# A nanobody against a chagasin-domain protein from Aquimarina

The surface this nanobody covers is a patch of strands and adjoining loops, with hydrophobic side chains beside polar and charged ones. It belongs to the target, a proteinase inhibitor I42 chagasin domain-containing protein from Aquimarina. Every structure here, and every conclusion about binding, comes from computation rather than measurement.

The target sequence: MKHIICIIFCILSLNTINAQDSTKVEAPKIITKLKLGQTLDFNSTSIKFLRVTEDSRCPSGVNCIWAGQAKLIIGIYENDTLKEEKELVFGVKGINPKRMEEVFTIDKKTIYGYTVSPYPKDKEKIAPENYYLELVVK

The starting binder: DVQLVESGGGVVQPGGSLRLSCVASGYGVNLLEMGWYRQAPGKEREKVAHISSSGTTYYADSAKGRFTISRDESKNTVYLQMNSLRPEDTAAYYCRAVRIEYLRPYWGQGTLVTVSS

Backbone model:
């Protein structure tokens, strides 16, 4: 009786482990890069990566107490007139669909900021001209 | 892929008119952000007019009141009607389309407009 109960409990534990291994299948993504200072122009509307205002992300290869974040400003222009400056905030490097930052909507499509790159490593500072924002459209 | 072919350029006297055409293939013009750009010799390329996929139009200050952008979905074509042409309108005119789903622009090869007396 005790040995049968132990075998059943071990089988249930294995089933739990198998459920965690089948987490996701991701569809292919189309990612567009927008460099710092670059404009994407949709004719009547355009967006520009204006500046990085904070990059406190914990570098790869460094131990940090805090994960940090990156903050950047996107300019949204209508007919070449600045309409809005929008702050985007990104946490720890990595893909998390729940953390995509909405930029704006045009013709029922929404442009999201997916992440900002490069990710910092070691003690190297990222030169401003090397920053780019990864965009996706849904 | 979207392909764009411009036509209708030529030589015209000041005060004259031209109609440029941009025929699109591979995608419907009503699903594209369409526009006209121009580049005069020694100058940077500049916006002239746009029409959004929803039909909203925009004109550069240099074009307002003289130029009209329109589209004909049945011919998959966007037009630029240019009236009251001036020597400073002399340029290569380019059609540009943006496919929003991929944030991807497409350019035509251009058509030359010369306004001279």
């Amino acid at each position: 009786m005790k040995h049968i109960i132990c075998i059943i409990f071990c089988i249930l534990s294995l089933n739990t482990i198998n459920a965690q291994d089948s987490t996701k299948v991701e569809a292919p993504k189309i990612i567009t890069k927008l460099k710092l200072g670059q404009t994407l122009d949709f004719n009547s509307t355009s967006i520009k990566f204006l500046r990085v205002t904070e990059d406190s992300r914990c570098p790869s290869g460094v131990n940090c107490i805090w994960a940090g974040q990156a903050k950047l400003i996107i300019g949204i222009y209508e007919n070449d007139t600045l309409k809005e400056e929008k702050e985007l905030v990104f946490g720890v490097k990595g893909i998390n669909p729940k953390r995509m930052e909405e930029v704006f909507t045009i013709d029922k499509k929404t442009i999201y900021g997916y992440t900002v790159s490069p990710y910092p490593k070691d003690k190297e500072k990222i030169a401003p001209e090397n920053y780019y924002l990864e965009l996706v459209v849904k | 892929d979207v392909q764009l072919v411009e036509s209708g350029g030529g030589v015209v006297q000041p005060g004259g008119s031209l109609r440029l055409s941009c025929v699109a293939s591979g995608y419907g013009v009503n699903l594209l952000e369409m526009g006209w750009y121009r580049q005069a010799p020694g100058k940077e390329r500049e916006k002239v007019a746009h029409i959004s996929s929803s039909g909203t139009t925009y004109y550069a200050d240099s074009a307002k009141g003289r130029f009209t952008i329109s589209r004909d979905e049945s011919k998959n074509t966007v037009y630029l009607q240019m009236n009251s042409l001036r020597p400073e309108d002399t340029a290569a005119y380019y059609c540009r389309a943006v496919r929003i789903e991929y944030l991807r622009p497409y350019w035509g090869q251009g058509t030359l407009v010369t306004v001279s007396s």

Residues are numbered sequentially along each chain, not by an antibody scheme. At the start, the binder's CDR3 lies over the target's F42 and nearby hydrophobic residues, while its framework residues Y37 and K47 hydrogen-bond to the target's N43 and engage D41. All mutations are in the binder. Each mutant is made from, and compared with, the best design so far, which we call the incumbent.

## CDR1 and CDR3 around the target's F42 and N43

In which direction do E33L and L103Q together push predicted binding? Downward. In CDR1, E33 makes a backbone hydrogen bond to the target's N43, while in CDR3, L103 nestles among the target's T32, F42, I111, L135 and V137. The mutant cannot be placed reliably. Polar glutamine probably suits that greasy patch poorly, though either mutation could be responsible.

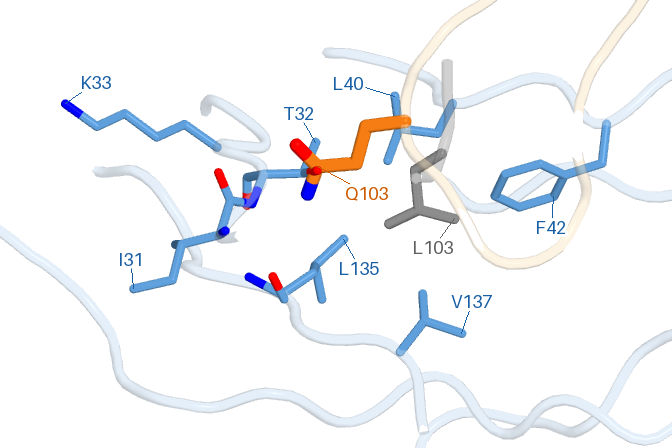
L103Q, with the mutant overlaid on the earlier pose, showing the old side chain in gray, the new in orange and target residues including T32, F42, L135 and V137 in blue. These views use one predicted model apiece and draw its polar contacts as dashes; some don't hold up in repeat predictions, and the text doesn't count them.

Is the binder with E101N predicted to be weaker or stronger? Weaker. E101 in CDR3 rests against the target's K109, and with asparagine there the model finds no dependable pose. Perhaps the shorter, uncharged side chain is a poorer neighbour for lysine.

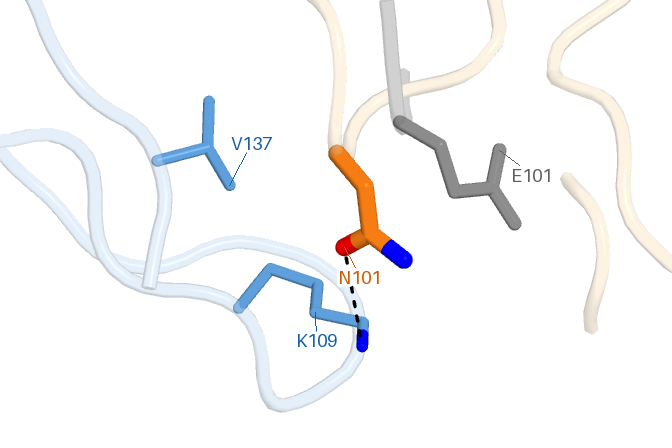
E101N with the target's K109 and V137.

If E33S and P105M were the only differences from the incumbent, would predicted binding remain the same? No, it would increase. Serine keeps the backbone hydrogen bond to the target's N43, adds further bonding to it, and removes a negative charge near the target's D107. In CDR3, where P105 has no lasting contact, methionine reaches the target's L40 and F42. The binder's H50 loses its bond to the N43 backbone. Either mutation could supply the gain, and both carry forward.

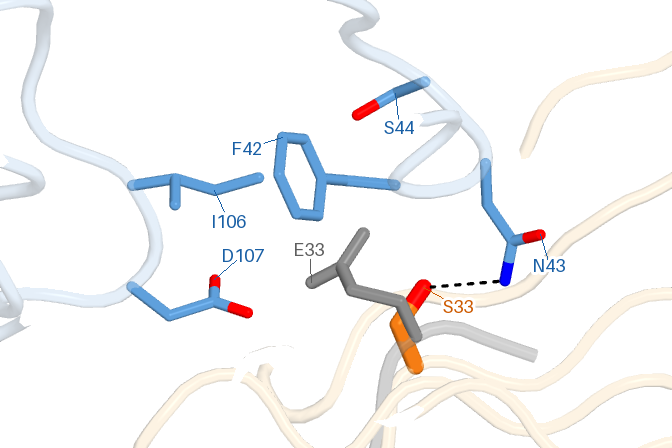
E33S with the target's F42, N43, S44 and D107.

Would you keep the R96K mutant or drop it? Keep it, since predicted binding improves. Arginine at this CDR3 position lies against the target's D41, forms a salt bridge with it, and hydrogen-bonds to its backbone and to N43. Lysine retains only the bond to the D41 backbone, and the binder's S53 loses its bond to the target's D107. These losses do not explain the gain, but K96 joins the incumbent.

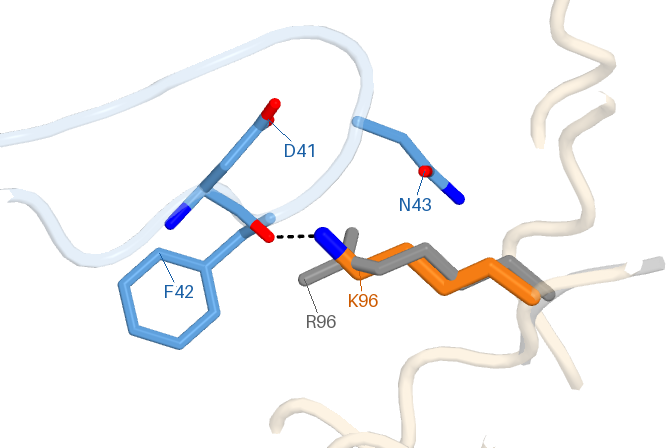
R96K with the target's D41, F42 and N43.

## CDR2 and the middle of CDR3

How would you rate Y58Q with I100Y? Very harmful, by the prediction. Y58 in CDR2 leans on the target's N79, and I100 in CDR3 sits against the target's F42, I106 and I111. No convincing pose emerges for the mutant. Tyrosine may be too bulky for isoleucine's place, or the ring at 58 may be missed.

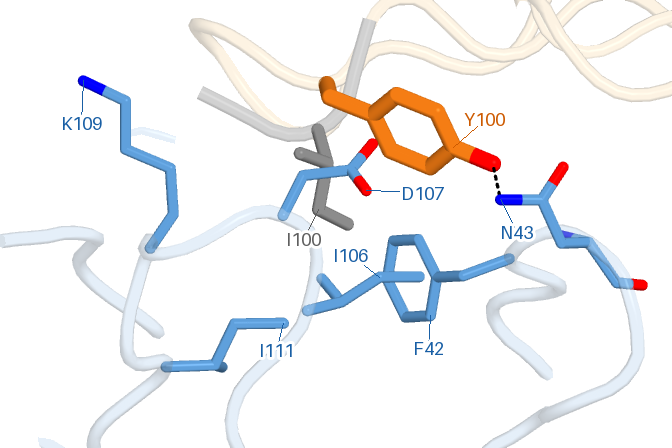
I100Y with the target's F42, I106, K109 and I111.

Which way do H50N and I100T move computed binding? Sharply downward. H50 in CDR2 lies along the target's N43 and S44 and hydrogen-bonds to N79. Asparagine offers less surface there, and threonine brings a hydroxyl to I100's hydrophobic neighbours. Both are plausible costs, but the mutant's position is too uncertain to tell.

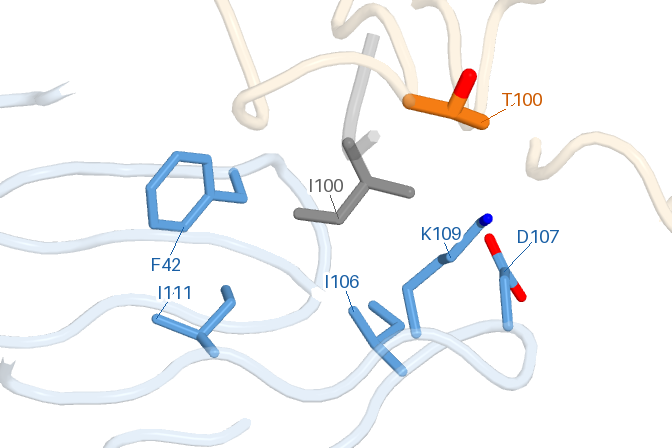
I100T, with the mutant overlaid on the earlier pose, by the target's F42, I106 and I111.

Weaker or stronger in the model: the binder with V98A and R104E, both in CDR3? Stronger. Alanine keeps valine's contact with the target's F42, and glutamate just grazes F42 where arginine has no stable partner. The binder's I100 trades the target's I111 for T45 and F104, its Y102 leaves the target's I30, and its E101 comes near the like-charged D107 of the target. A better-seated loop may be the reason, though neither mutation can be credited alone. Both stay in the incumbent.

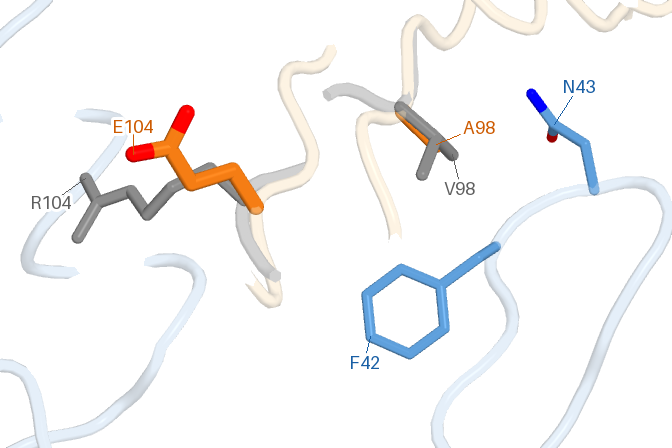
V98A and R104E, with the old binder overlaid on the new pose, by the target's F42 and N43.

## Along CDR3 and its neighbours

Would predicted binding stay the same with K96R and M105S? No, it would fall steeply. Arginine regains its salt bridge and close contact with the target's D41 and its bond to N43, but serine gives up methionine's hold on the target's L40 and F42. Arginine has already fared worse than lysine, and the lost hydrophobic contact probably adds to the cost.

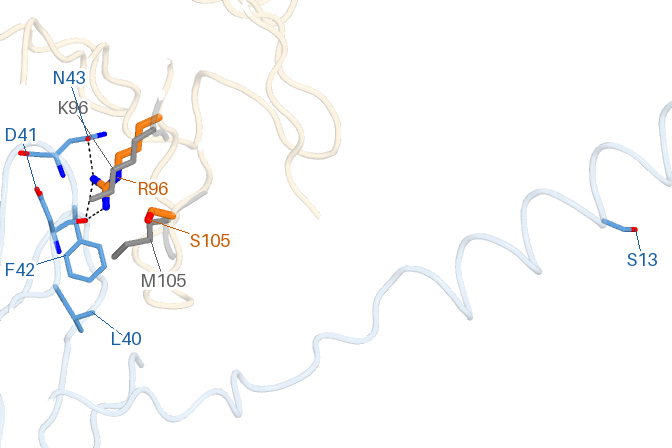
K96R and M105S with the target's L40, D41, F42 and N43.

Keep or drop a mutant carrying G35R and Y102W? Drop it, because predicted binding suffers badly. G35 in CDR1 only brushes the target's N43, and Y102 rests on the target's K109. The mutant has no trustworthy pose. Arginine may not fit where glycine sits, although the larger tryptophan could also interfere.

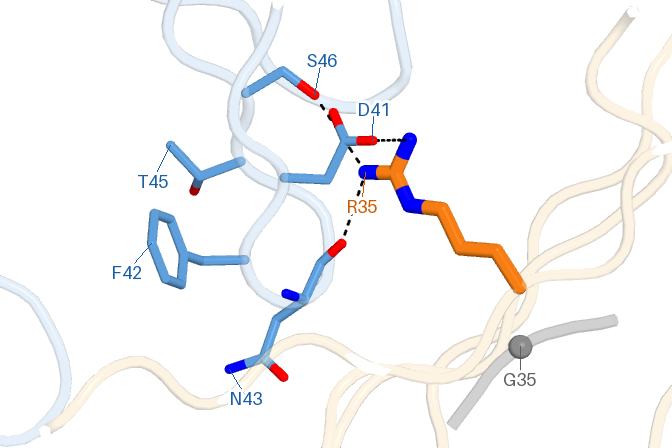
G35R with the target's D41, F42, N43 and T45.

What rating do L103M and Y106L deserve? Strongly harmful, the model suggests. Methionine keeps leucine's contacts with the target's T32, F42, I111, L135 and V137 but loses V136. Binder position 106 has no persistent contact with either side chain. So small a change hardly explains the drop; branched leucine may fit better, or Y106 may support the loop.

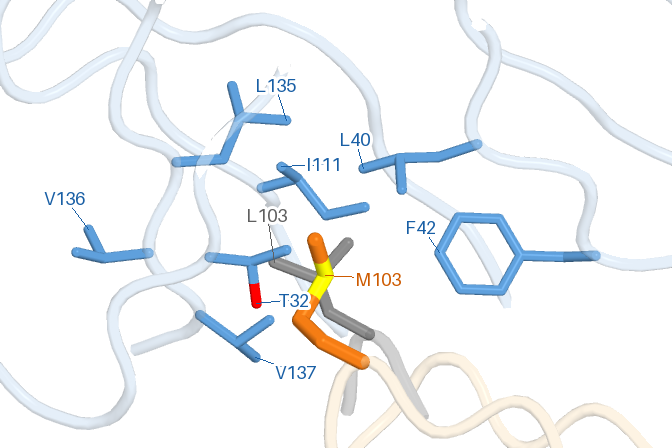
L103M with the target's T32, F42, I111 and L135 to V137.

Where do Y102N and Y106F send predicted binding? Far downward. Position 102 leaves the target's K109 for I30, and 106 still has no regular partner. The binder's K47 settles against the target's D80 and its E101 moves away from D107, but its I100 loses the target's T45 and F104. That looser hydrophobic contact may be the cost, whichever mutation causes it.

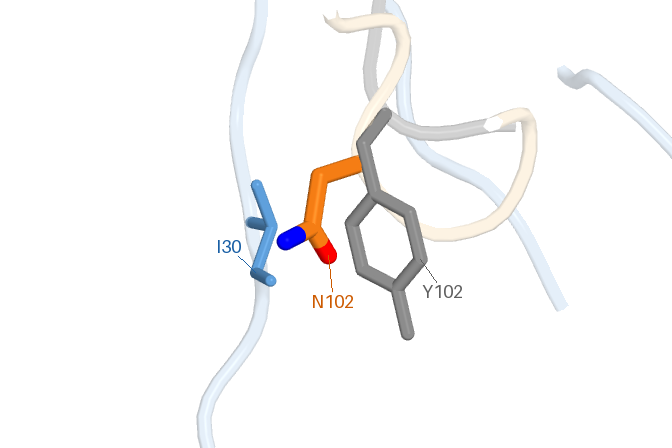
Y102N, with the old binder overlaid on the new pose, by the target's I30.

Should we expect a weaker or stronger binder from I100Y with E101N? Much weaker. In the incumbent, I100 fits against the target's F42, T45, F104 and I106, while E101 touches K109 and lies near D107. Removing that like-charge pairing might look helpful, yet the mutant finds no reliable placement. E101N has already hurt alone, and tyrosine may crowd the site as well.

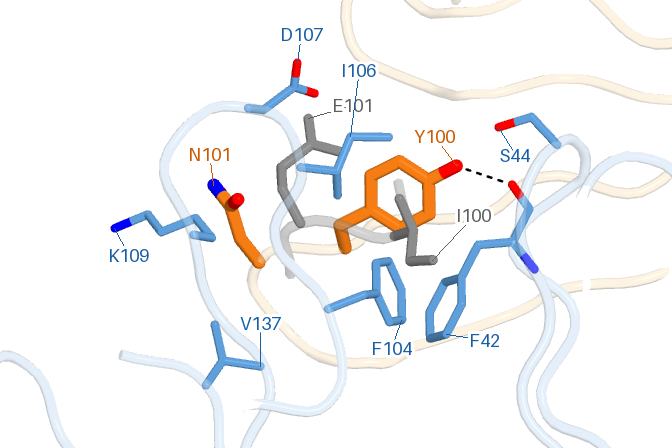
I100Y and E101N with the target's F42, F104, I106, D107 and K109.

With H50Y and L103M as the only changes, would computed binding hold steady? No, it would decrease greatly. Tyrosine preserves histidine's contacts with the target's N43, S44 and N79, and methionine preserves all of leucine's. Only the contact between the binder's I100 and the target's F104 disappears, which scarcely accounts for the result. L103M has now appeared in two poor mutants, though never alone.

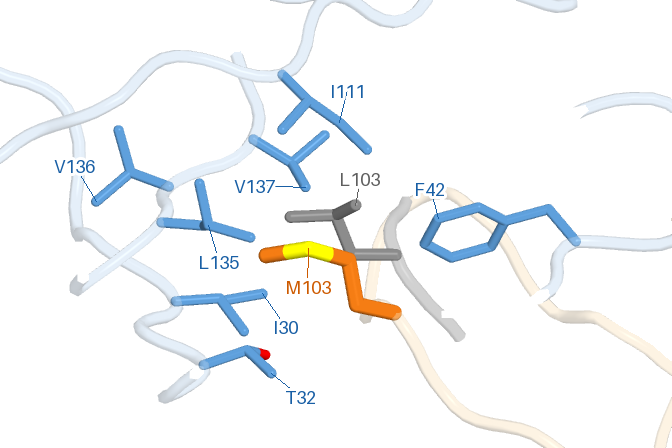
L103M with the target's T32, F42, I111 and L135 to V137.

## The target's L40 to N43 stretch and D107

Would you keep S33T with S53K, or drop them? Keep them, as modelled binding improves. Threonine retains serine's hydrogen bonding to the target's N43, presses against that residue and adds a bond to the backbone of the target's F42. In CDR2, where S53 has no consistent contact, lysine forms a salt bridge with the target's D107. The binder's H50 and K96 also gain bonds to N43 involving backbone atoms. Either mutation may contribute, and both enter the incumbent.

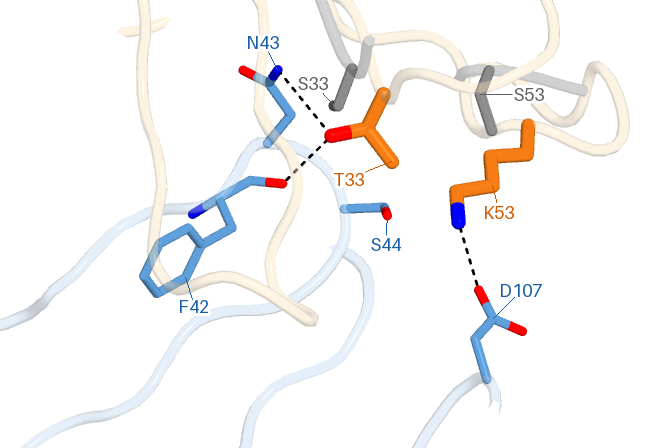
S33T and S53K with the target's F42, N43, S44 and D107.

How do T33N and Y102F rate? Most likely harmful to predicted binding. Asparagine keeps only the backbone bond to the target's N43, giving up threonine's other contacts with N43 and F42. Phenylalanine stays against the target's K109, while the binder's M105 loses the target's L40. The losses point toward position 33, without clearing Y102F.

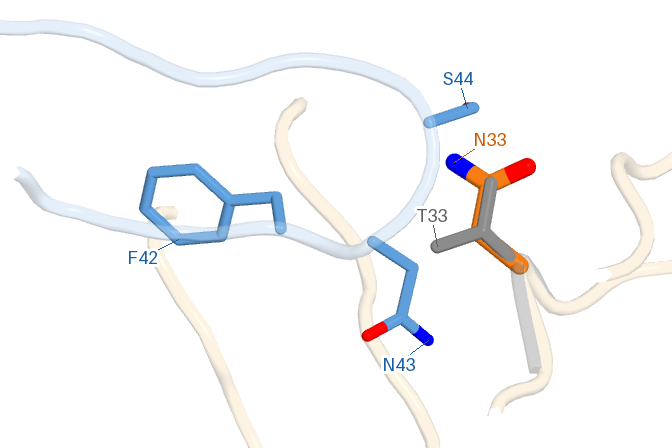
T33N with the target's F42, N43 and S44.

In which direction do K96R and M105G push predicted binding? Steeply downward. Arginine keeps the bond to the target's D41 backbone but not lysine's bond to N43, and glycine abandons the target's L40 and F42. The pose shifts: the binder's K47 gains contact with D41 and its I100 with K109 and I111, but its T33 and Y37 lose hydrogen bonding in the F42 and N43 region. The new contacts apparently fail to compensate.

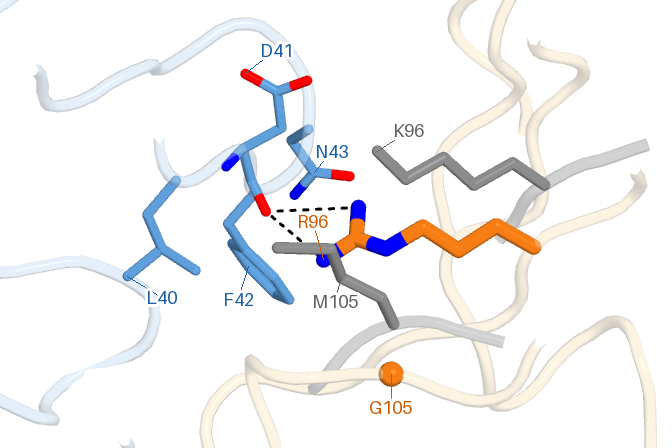
K96R and M105G with the target's L40, D41, F42 and N43.

Is the binder with M105G alone predicted to be weaker or stronger? Far weaker. Without methionine against the target's L40 and F42, the model cannot settle on a pose. This isolates position 105, and suggests that its hydrophobic side chain helps anchor CDR3, though glycine may also loosen the loop.

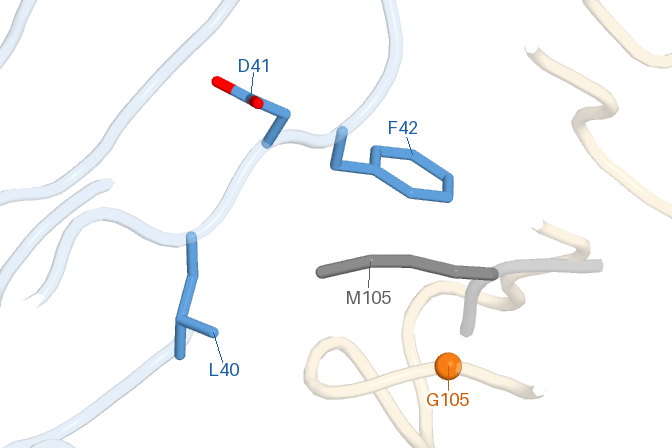
M105G with the target's L40, D41 and F42.

## What this target wants

The best design carries E33T, S53K, R96K, V98A, R104E and P105M. It is predicted to bind far better than the start, with moderate confidence in its modelled interface.

Its sequence: DVQLVESGGGVVQPGGSLRLSCVASGYGVNLLTMGWYRQAPGKEREKVAHISKSGTTYYADSAKGRFTISRDESKNTVYLQMNSLRPEDTAAYYCKAARIEYLEMYWGQGTLVTVSS

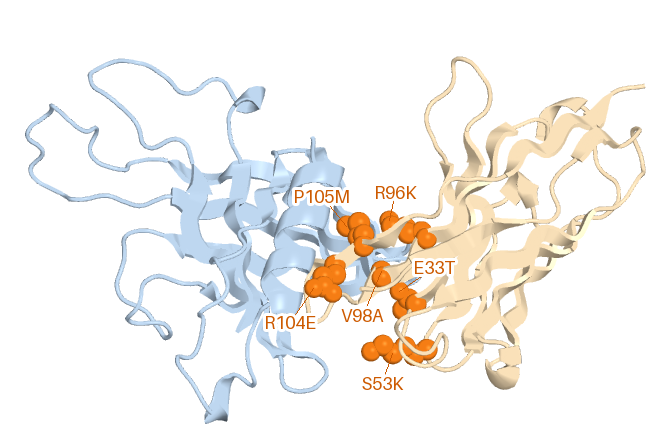
The whole final complex, with the target in pale blue, the binder in pale orange and the side chains that differ from the start as orange spheres.

The predictions favor hydrophobic cover around the target's F42, supplied by the binder's A98, I100, L103 and M105. Methionine at 105, which also reaches the target's L40, has the most direct support. Isoleucine at 100 and leucine at 103 look worth preserving, although their replacements are only tested alongside other mutations.

Beside that patch, the predictions favor polar partners for the target's D41 and N43: a small hydroxyl-bearing residue at binder position 33, best seen with threonine, and lysine at 96, supported by Y37, K47 and H50. At the rim, the favored binder pairs K53 with the target's D107, rests Y58 by the target's N79 and D80, and keeps E101 and Y102 against the target's K109.

The clearest things to avoid in the binder are glycine at 105, asparagine at 101 and arginine at 96, even though that arginine can form a salt bridge. With less certainty, the predictions also discourage polar or bulky replacements at 100 and 103, methionine at 103, a large residue at 35, and changes to H50, Y102 or Y106.